# Tuning a helical minibinder against COG1872

The target is COG1872, a protein from the Parcubacteria group; the sequence used here may be a single domain of it. The binding site spans several strands and the neighbouring helices and loops, mixing hydrophobic side chains with basic and polar ones.

Target sequence: MYIKVVVTPSARKEKIEEKKDGALIISVREPASGNNANKRVREIIAFREGVSVAQVRILTGHHSRAKMISVLNR

Starting minibinder, 79 residues: MTLEELAAEIRAEFERFIDEHYDELMALVEAAGSEIEAAERLHAIAEAFVREHGGSSFSSSQSADLTDQLNGIANDRMQ

In silico complex, binder last:
């Protein structure tokens, strides 16, 4: 399963919003530097999808707000 | 050596691996039928690299995080 995600790092509150096309807008408190924002994004998606973090892969956009995410279901 | 020091060494070794095998890796990426398949091939290479060089030192979660970091390195260098 592939999900387009737009990430807002260093946000005051953590938030997830789903758009009509299935893309996600995710706000995380973590800064973009040091991979902390990417790690938190993977954790949020893993929780939402009921999978382990290892099943959530950032395929593209590691240093961009716009990301393509792969979720391995079982 | 700490786990963070080991992870840093693995990241540095992966950068050298990408540079040493650039043409071969580019050929694998270019043989993919889509951008998504190309990205999945790079992720698989990163995952195998962590498994080979990290052994049993990392938990499943730590291995996945390091794999994600290596995948970012590959995507940056092979764009």
């Amino acid at each position: 399963m592939y999900i387009k995600v737009v990430v807002t790092p260093s946000a005051r509150k953590e938030k997830i919003e789903e758009k009509k096309d299935g893309a996600l807008i995710i706000s995380v408190r973590e800064p973009a530097s040091g991979n902390n924002a990417n790690k938190r994004v993977r954790e949020i998606i893993a929780f939402r999808e009921g999978v382990s973090v290892a099943q959530v892969r950032i395929l593209t956009g590691h240093h961009s707000r716009a990301k393509m995410i792969s979720v391995l279901n079982r | 050596m700490t786990l963070e020091e080991l992870a840093a060494e693995i990241r540095a070794e992966f950068e050298r691996f990408i540079d040493e095998h650039y043409d071969e890796l580019m050929a694998l990426v270019e043989a993919a039928g889509s951008e998504i398949e190309a990205a999945e091939r790079l992720h698989a290479i990163a995952e195998a690299f962590v498994r080979e060089h990290g052994g049993s030192s990392f938990s499943s979660s730590q291995s996945a995080d390091l794999t994600d970091q290596l995948n970012g390195i590959a995507n940056d260098r092979m764009q």

At the outset, binder helix 2 lies across the target's strand residues Y2, R57 and L59, while helix 3 runs past target A54, R42, N35, H62 and H63. All structures and binding effects here are computed; none is measured. Each round mutates the best design so far, which we call the template.

## Round 1: H43E+A64E

As a variant of the template, H43E+A64E is predicted to be a far weaker binder. In the template, binder H43 on helix 2 rests against target R57, and binder A64 on helix 3 against target A54. The variant cannot be placed reliably, so we have no new contacts to read. Glutamate may be too large for the alanine's spot, but either mutation could be responsible. Neither is kept.

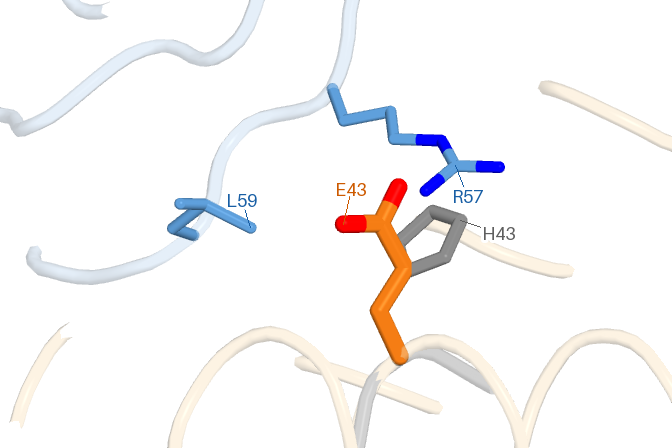
H43E near target R57 and L59, with the variant laid onto the template's pose; the old side chain is gray, the new one orange and target residues blue. Here and below, any dashes link polar atoms that lie close in one sampled model; the text goes by what most predictions agree on, which may be fewer bonds.

## Round 2: A39G

Introduced into the binder, A39G leaves predicted affinity about the same. Without its methyl group, this helix 2 residue only grazes target L59. On helix 3, binder D68 gains a hydrogen bond to target N35 but loses its packing with target I58 and its backbone hydrogen bond with target H62, while binder N71 gains a hydrogen bond to that histidine. These exchanges may simply cancel, and the template stays.

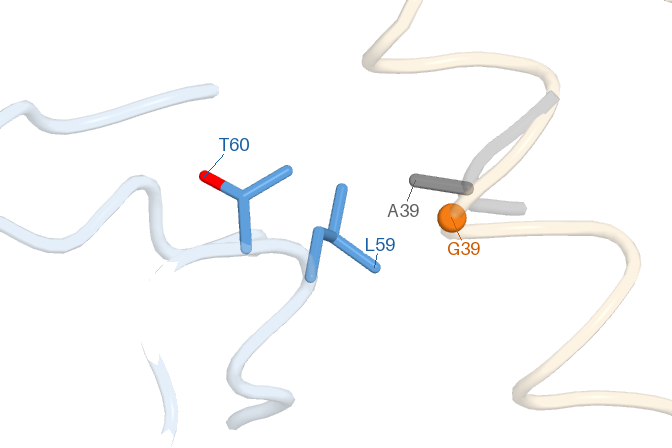
A39G beside target L59 and T60.

## Round 3: N71A

The predicted verdict on N71A in the binder is greatly improved binding. The asparagine, on helix 3, hydrogen-bonds to the backbone of target I58 and leans on target H62; alanine just brushes the histidine. Binder D68 also loses a hydrogen bond to target H62, but binder E40 gains a salt bridge with target R57. Perhaps the smaller side chain lets the helices settle better: a hydrogen bond is not always worth the room and desolvation it costs. N71A enters the template.

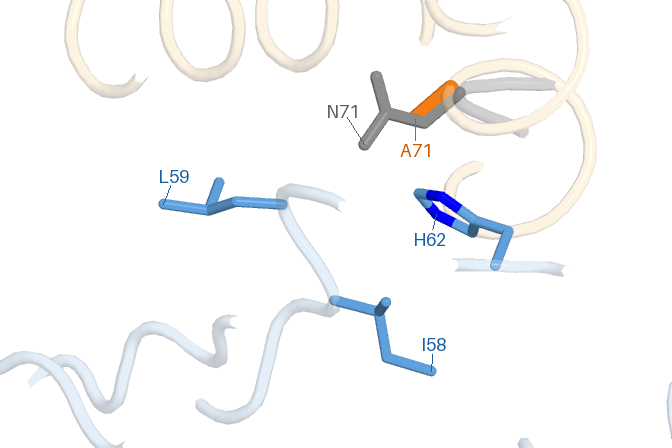
N71A with target I58, L59 and H62.

## Round 4: A39G

The A39G variant's modelled binding now far outperforms the template. Glycine again nearly gives up target L59, and binder D68 again trades its contacts with target I58 and H62 for a hydrogen bond to target N35. This time binder E35 also comes to rest on target T60.

The only sequence difference from round 2 is N71A, so the glycine's value depends on its background. Possibly both helices need trimming before the binder can sit closer. A39G is carried forward.

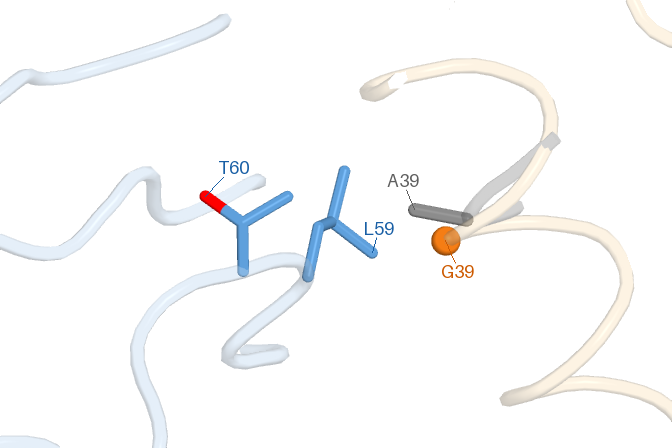
A39G next to target L59 and T60.

## Round 5: D65F+D68S

If we introduce D65F+D68S, we expect much looser binding. Both aspartates, on binder helix 3, hydrogen-bond to target N35; the first also lies against target K39 and the second against target R42. The variant has no dependable binding geometry. Removing acids from this basic patch is a plausible cause, as is the bulk of phenylalanine, and we cannot separate the two mutations. Both are dropped.

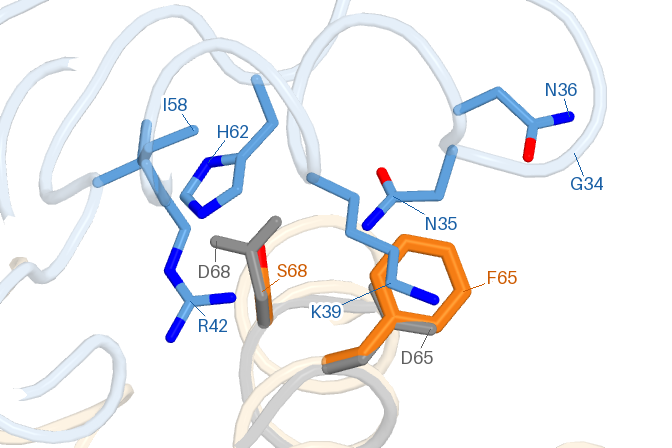
D65F+D68S laid onto the template's pose, near target N35, K39, R42, I58 and H62.

## Round 6: E35D+D76E

The computed verdict on E35D+D76E is essentially unchanged binding. Shortening binder E35 on helix 2 leaves it hardly reaching target T60. Lengthening binder D76 on helix 3 turns a hydrogen bond with target H63 into simple packing, and binder D65 loses its hydrogen bond to target N35. Both mutations preserve charge, which may matter more here than exact reach. The template is retained.

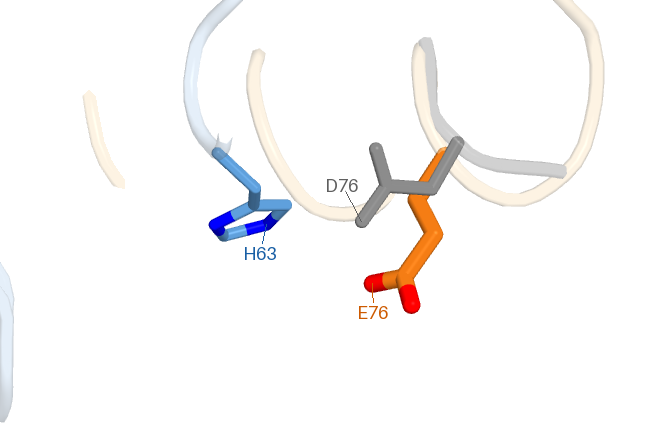
D76E beside target H63.

## Round 7: L3Q+I36R

Relative to the template, L3Q+I36R is a far weaker binder in the prediction. Binder position 3, on helix 1, makes no lasting target contact as either residue. Binder I36, on helix 2, nestles against target Y2 and M68, whereas arginine keeps only the tyrosine. Binder D68 also swaps its bond to target N35 for packing with target I58. A charge on a hydrophobic patch is the natural suspect, though L3Q could disturb the binder's own fold. Neither is adopted.

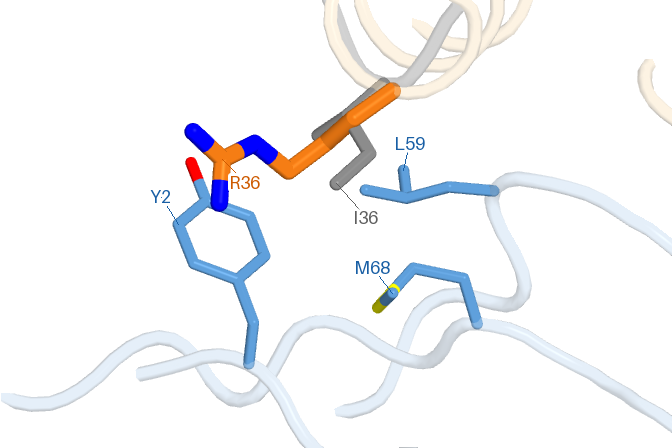
I36R with target Y2, L59 and M68.

## Round 8: G72N+D76W

Introducing G72N+D76W severely compromises predicted affinity. On helix 3, binder G72 skims target H62 and H63, and binder D76 hydrogen-bonds to the latter. No trustworthy placement emerges for the variant. Both mutations add bulk facing this loop and one removes an acid, so crowding or lost charge could explain the result. We keep the template.

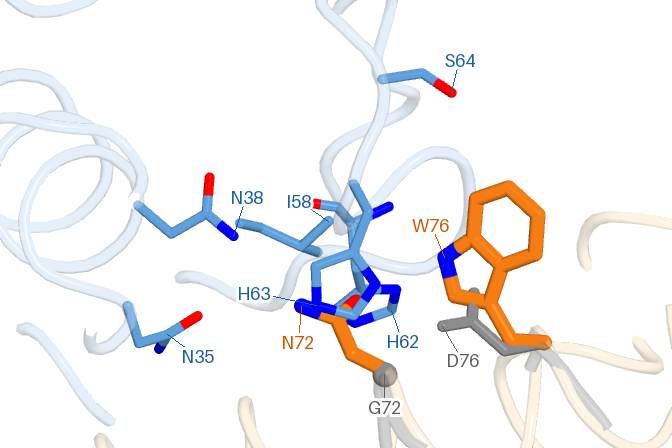
G72N+D76W laid onto the template's pose, near target N35, N38, H62 and H63.

## Round 9: S60E

For S60E in the binder, the predicted verdict is steady binding. The serine, on helix 3, has no persistent target contact, while the longer glutamate reaches target A54. That added touch apparently earns little, and the template does not change.

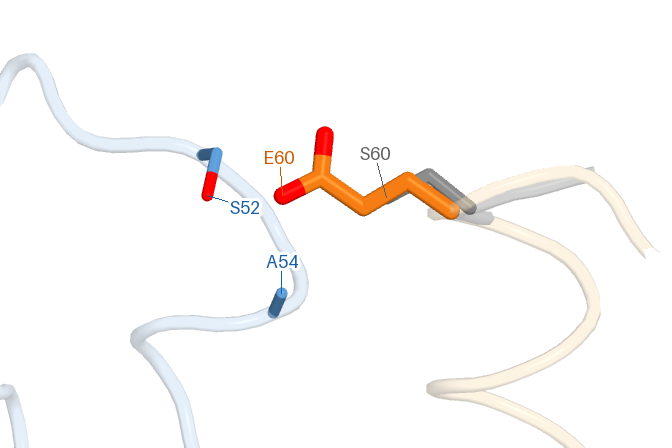
S60E near target S52 and A54.

## Round 10: N75I

The N75I variant's computed binding falls far short of the template's. Binder N75, on helix 3, hydrogen-bonds to the backbone of target L59 in the starting design and lies against target H62 in the template. With isoleucine, the binder's position becomes uncertain. A branched, nonpolar side chain may fit poorly beside the strand's polar backbone. Asparagine stays.

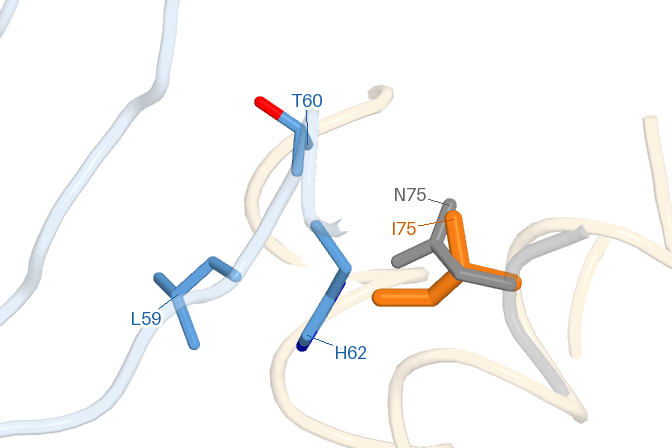
N75I laid onto the template's pose, with target L59, T60 and H62.

## Round 11: E40M

If we introduce E40M, the prediction is much looser binding. Binder E40, on helix 2, lies against target Y2 and L59, hydrogen-bonds to the tyrosine and forms a salt bridge with target R57. Methionine preserves the packing but neither polar interaction, which suggests that the carboxylate is what counts. Binder D68 also exchanges its bond to target N35 for contact with target I58. The mutation is discarded.

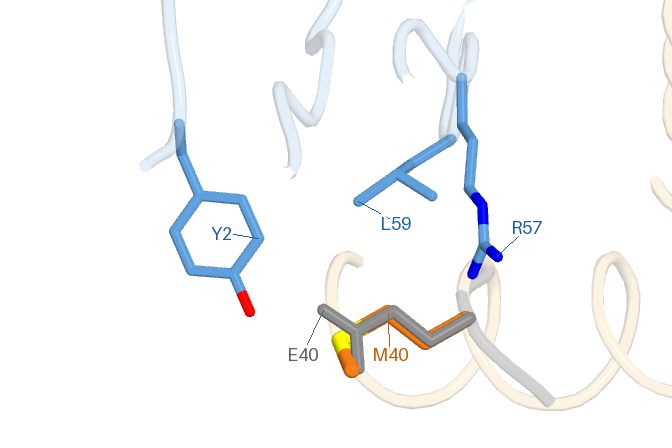
E40M among target Y2, R57 and L59.

## Round 12: I36V+E40D

The modelled verdict on I36V+E40D is sharply reduced binding. Each helix 2 residue keeps its chemistry but loses a carbon, and the variant finds no well-defined docking. Valine may fall short of target Y2 and M68, or aspartate of target Y2 and R57. Reach seems important at one position at least, and the template keeps both longer residues.

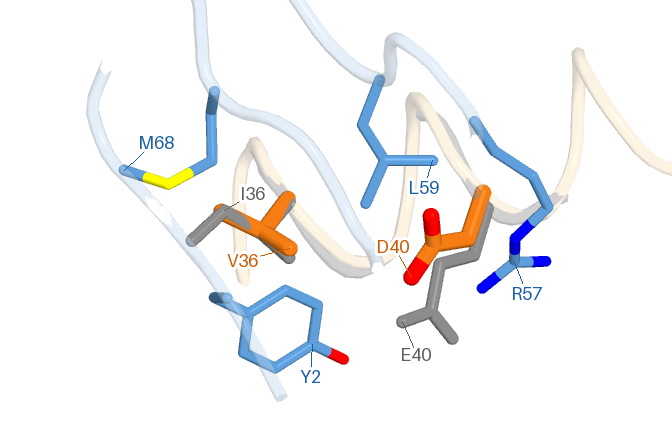
I36V+E40D laid onto the template's pose, with target Y2, R57, L59 and M68.

## Round 13: G39V

As a variant of the template, G39V is expected to bind far more weakly. Binder G39 only just meets target L59, and with valine the complex cannot be modelled reliably. Since glycine also beats alanine in this background, the likely reading is that helix 2 has little room for a side chain here. Glycine remains.

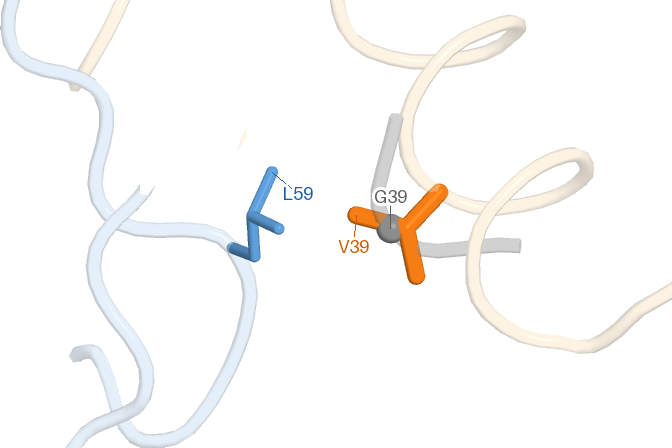
G39V laid onto the template's pose, beside target L59.

## Round 14: E40L

Placed in the binder, E40L gives a heavily compromised predicted affinity. Leucine still contacts target L59 but loses target Y2 and the salt bridge with target R57, while binder D68 picks up target I58. As with methionine, hydrophobic contact appears unable to replace glutamate's polar interactions, so the template keeps E40.

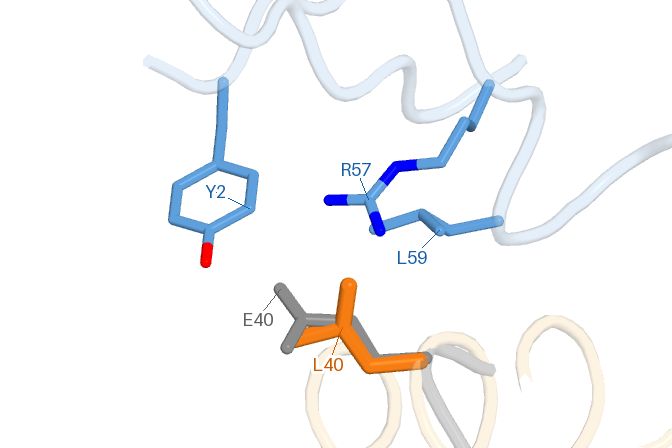
E40L with target Y2, R57 and L59.

## Round 15: S60E+A74L

With S60E+A74L in the binder, the computed verdict is improved binding. Binder E60 again reaches target A54, which serine does not, while position 74, also on helix 3, has no consistent target contact as alanine or leucine. Because S60E alone is neutral in round 9, the gain seems to need A74L, alone or together with the glutamate. The contacts do not explain it; leucine might firm up the binder's own packing. Both mutations are kept.

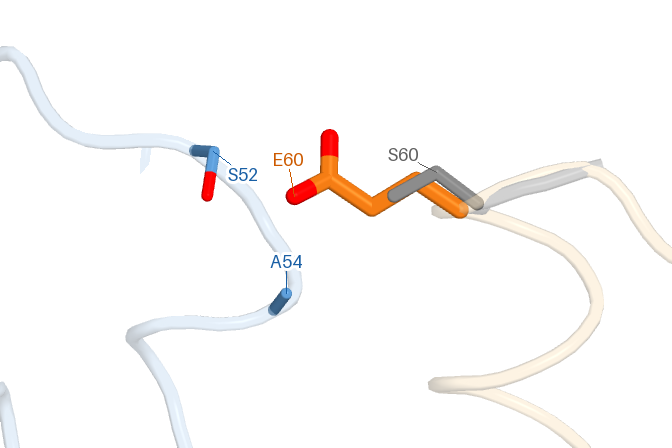
S60E alongside target S52 and A54.

## Round 16: D76R

The D76R variant's predicted binding greatly underperforms the template. Binder D76 hydrogen-bonds to target H63, but arginine finds no stable partner and the binder shifts on the target. Binder E40 loses its packing with target Y2, and binder D65 its hydrogen bond to target N35. Given that glutamate is tolerated in round 6, reversed charge or extra bulk is a likelier cause than the missing bond to the histidine. Aspartate stays.

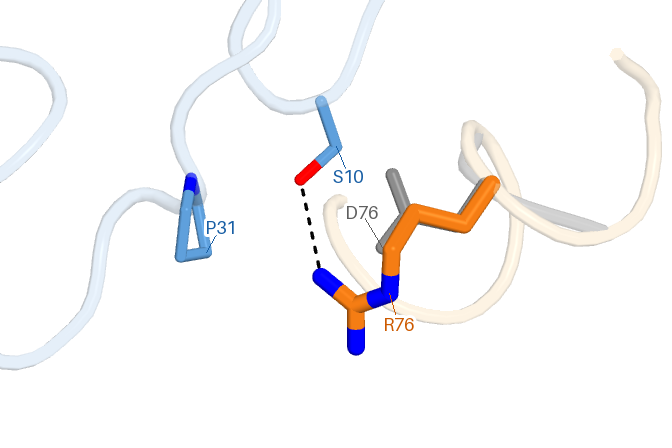
D76R with the old binder laid onto the new pose, near target S10 and P31.

## What this target wants from a binder

The best design overall comes from round 15. It carries A39G+S60E+N71A+A74L and is predicted to bind far better than the start, with a confidently modelled interface.

Final sequence: MTLEELAAEIRAEFERFIDEHYDELMALVEAAGSEIEAGERLHAIAEAFVREHGGSSFSESQSADLTDQLAGILNDRMQ

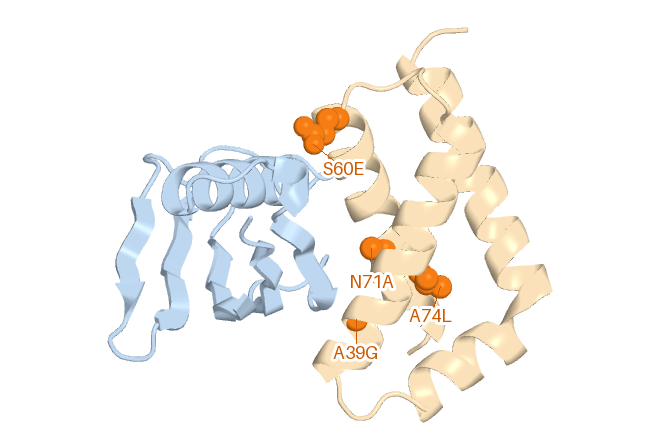
The whole final complex, with the target pale blue, the binder pale orange and side chains that differ from the start as orange spheres.

On binder helix 2, the predictions favor hydrophobic I36 against target Y2 and M68, and a full-length glutamate at position 40 linking target Y2 and R57, with binder H43 also resting on that arginine. On helix 3, they favor the acids D65 and D68 facing target N35, K39 and R42, and an acid at binder position 76 facing target H63. The evidence for binder positions 36, 43, 65 and 68 comes only from paired mutations.

Small residues matter too: the predictions favor alanine at binder position 71 and, once that is present, glycine at 39. They also prefer asparagine to isoleucine at 75, and reward E60 combined with L74. They argue against hydrophobic replacements for binder E40, valine at 39 and arginine at 76, and more tentatively against added bulk facing the target's histidine loop.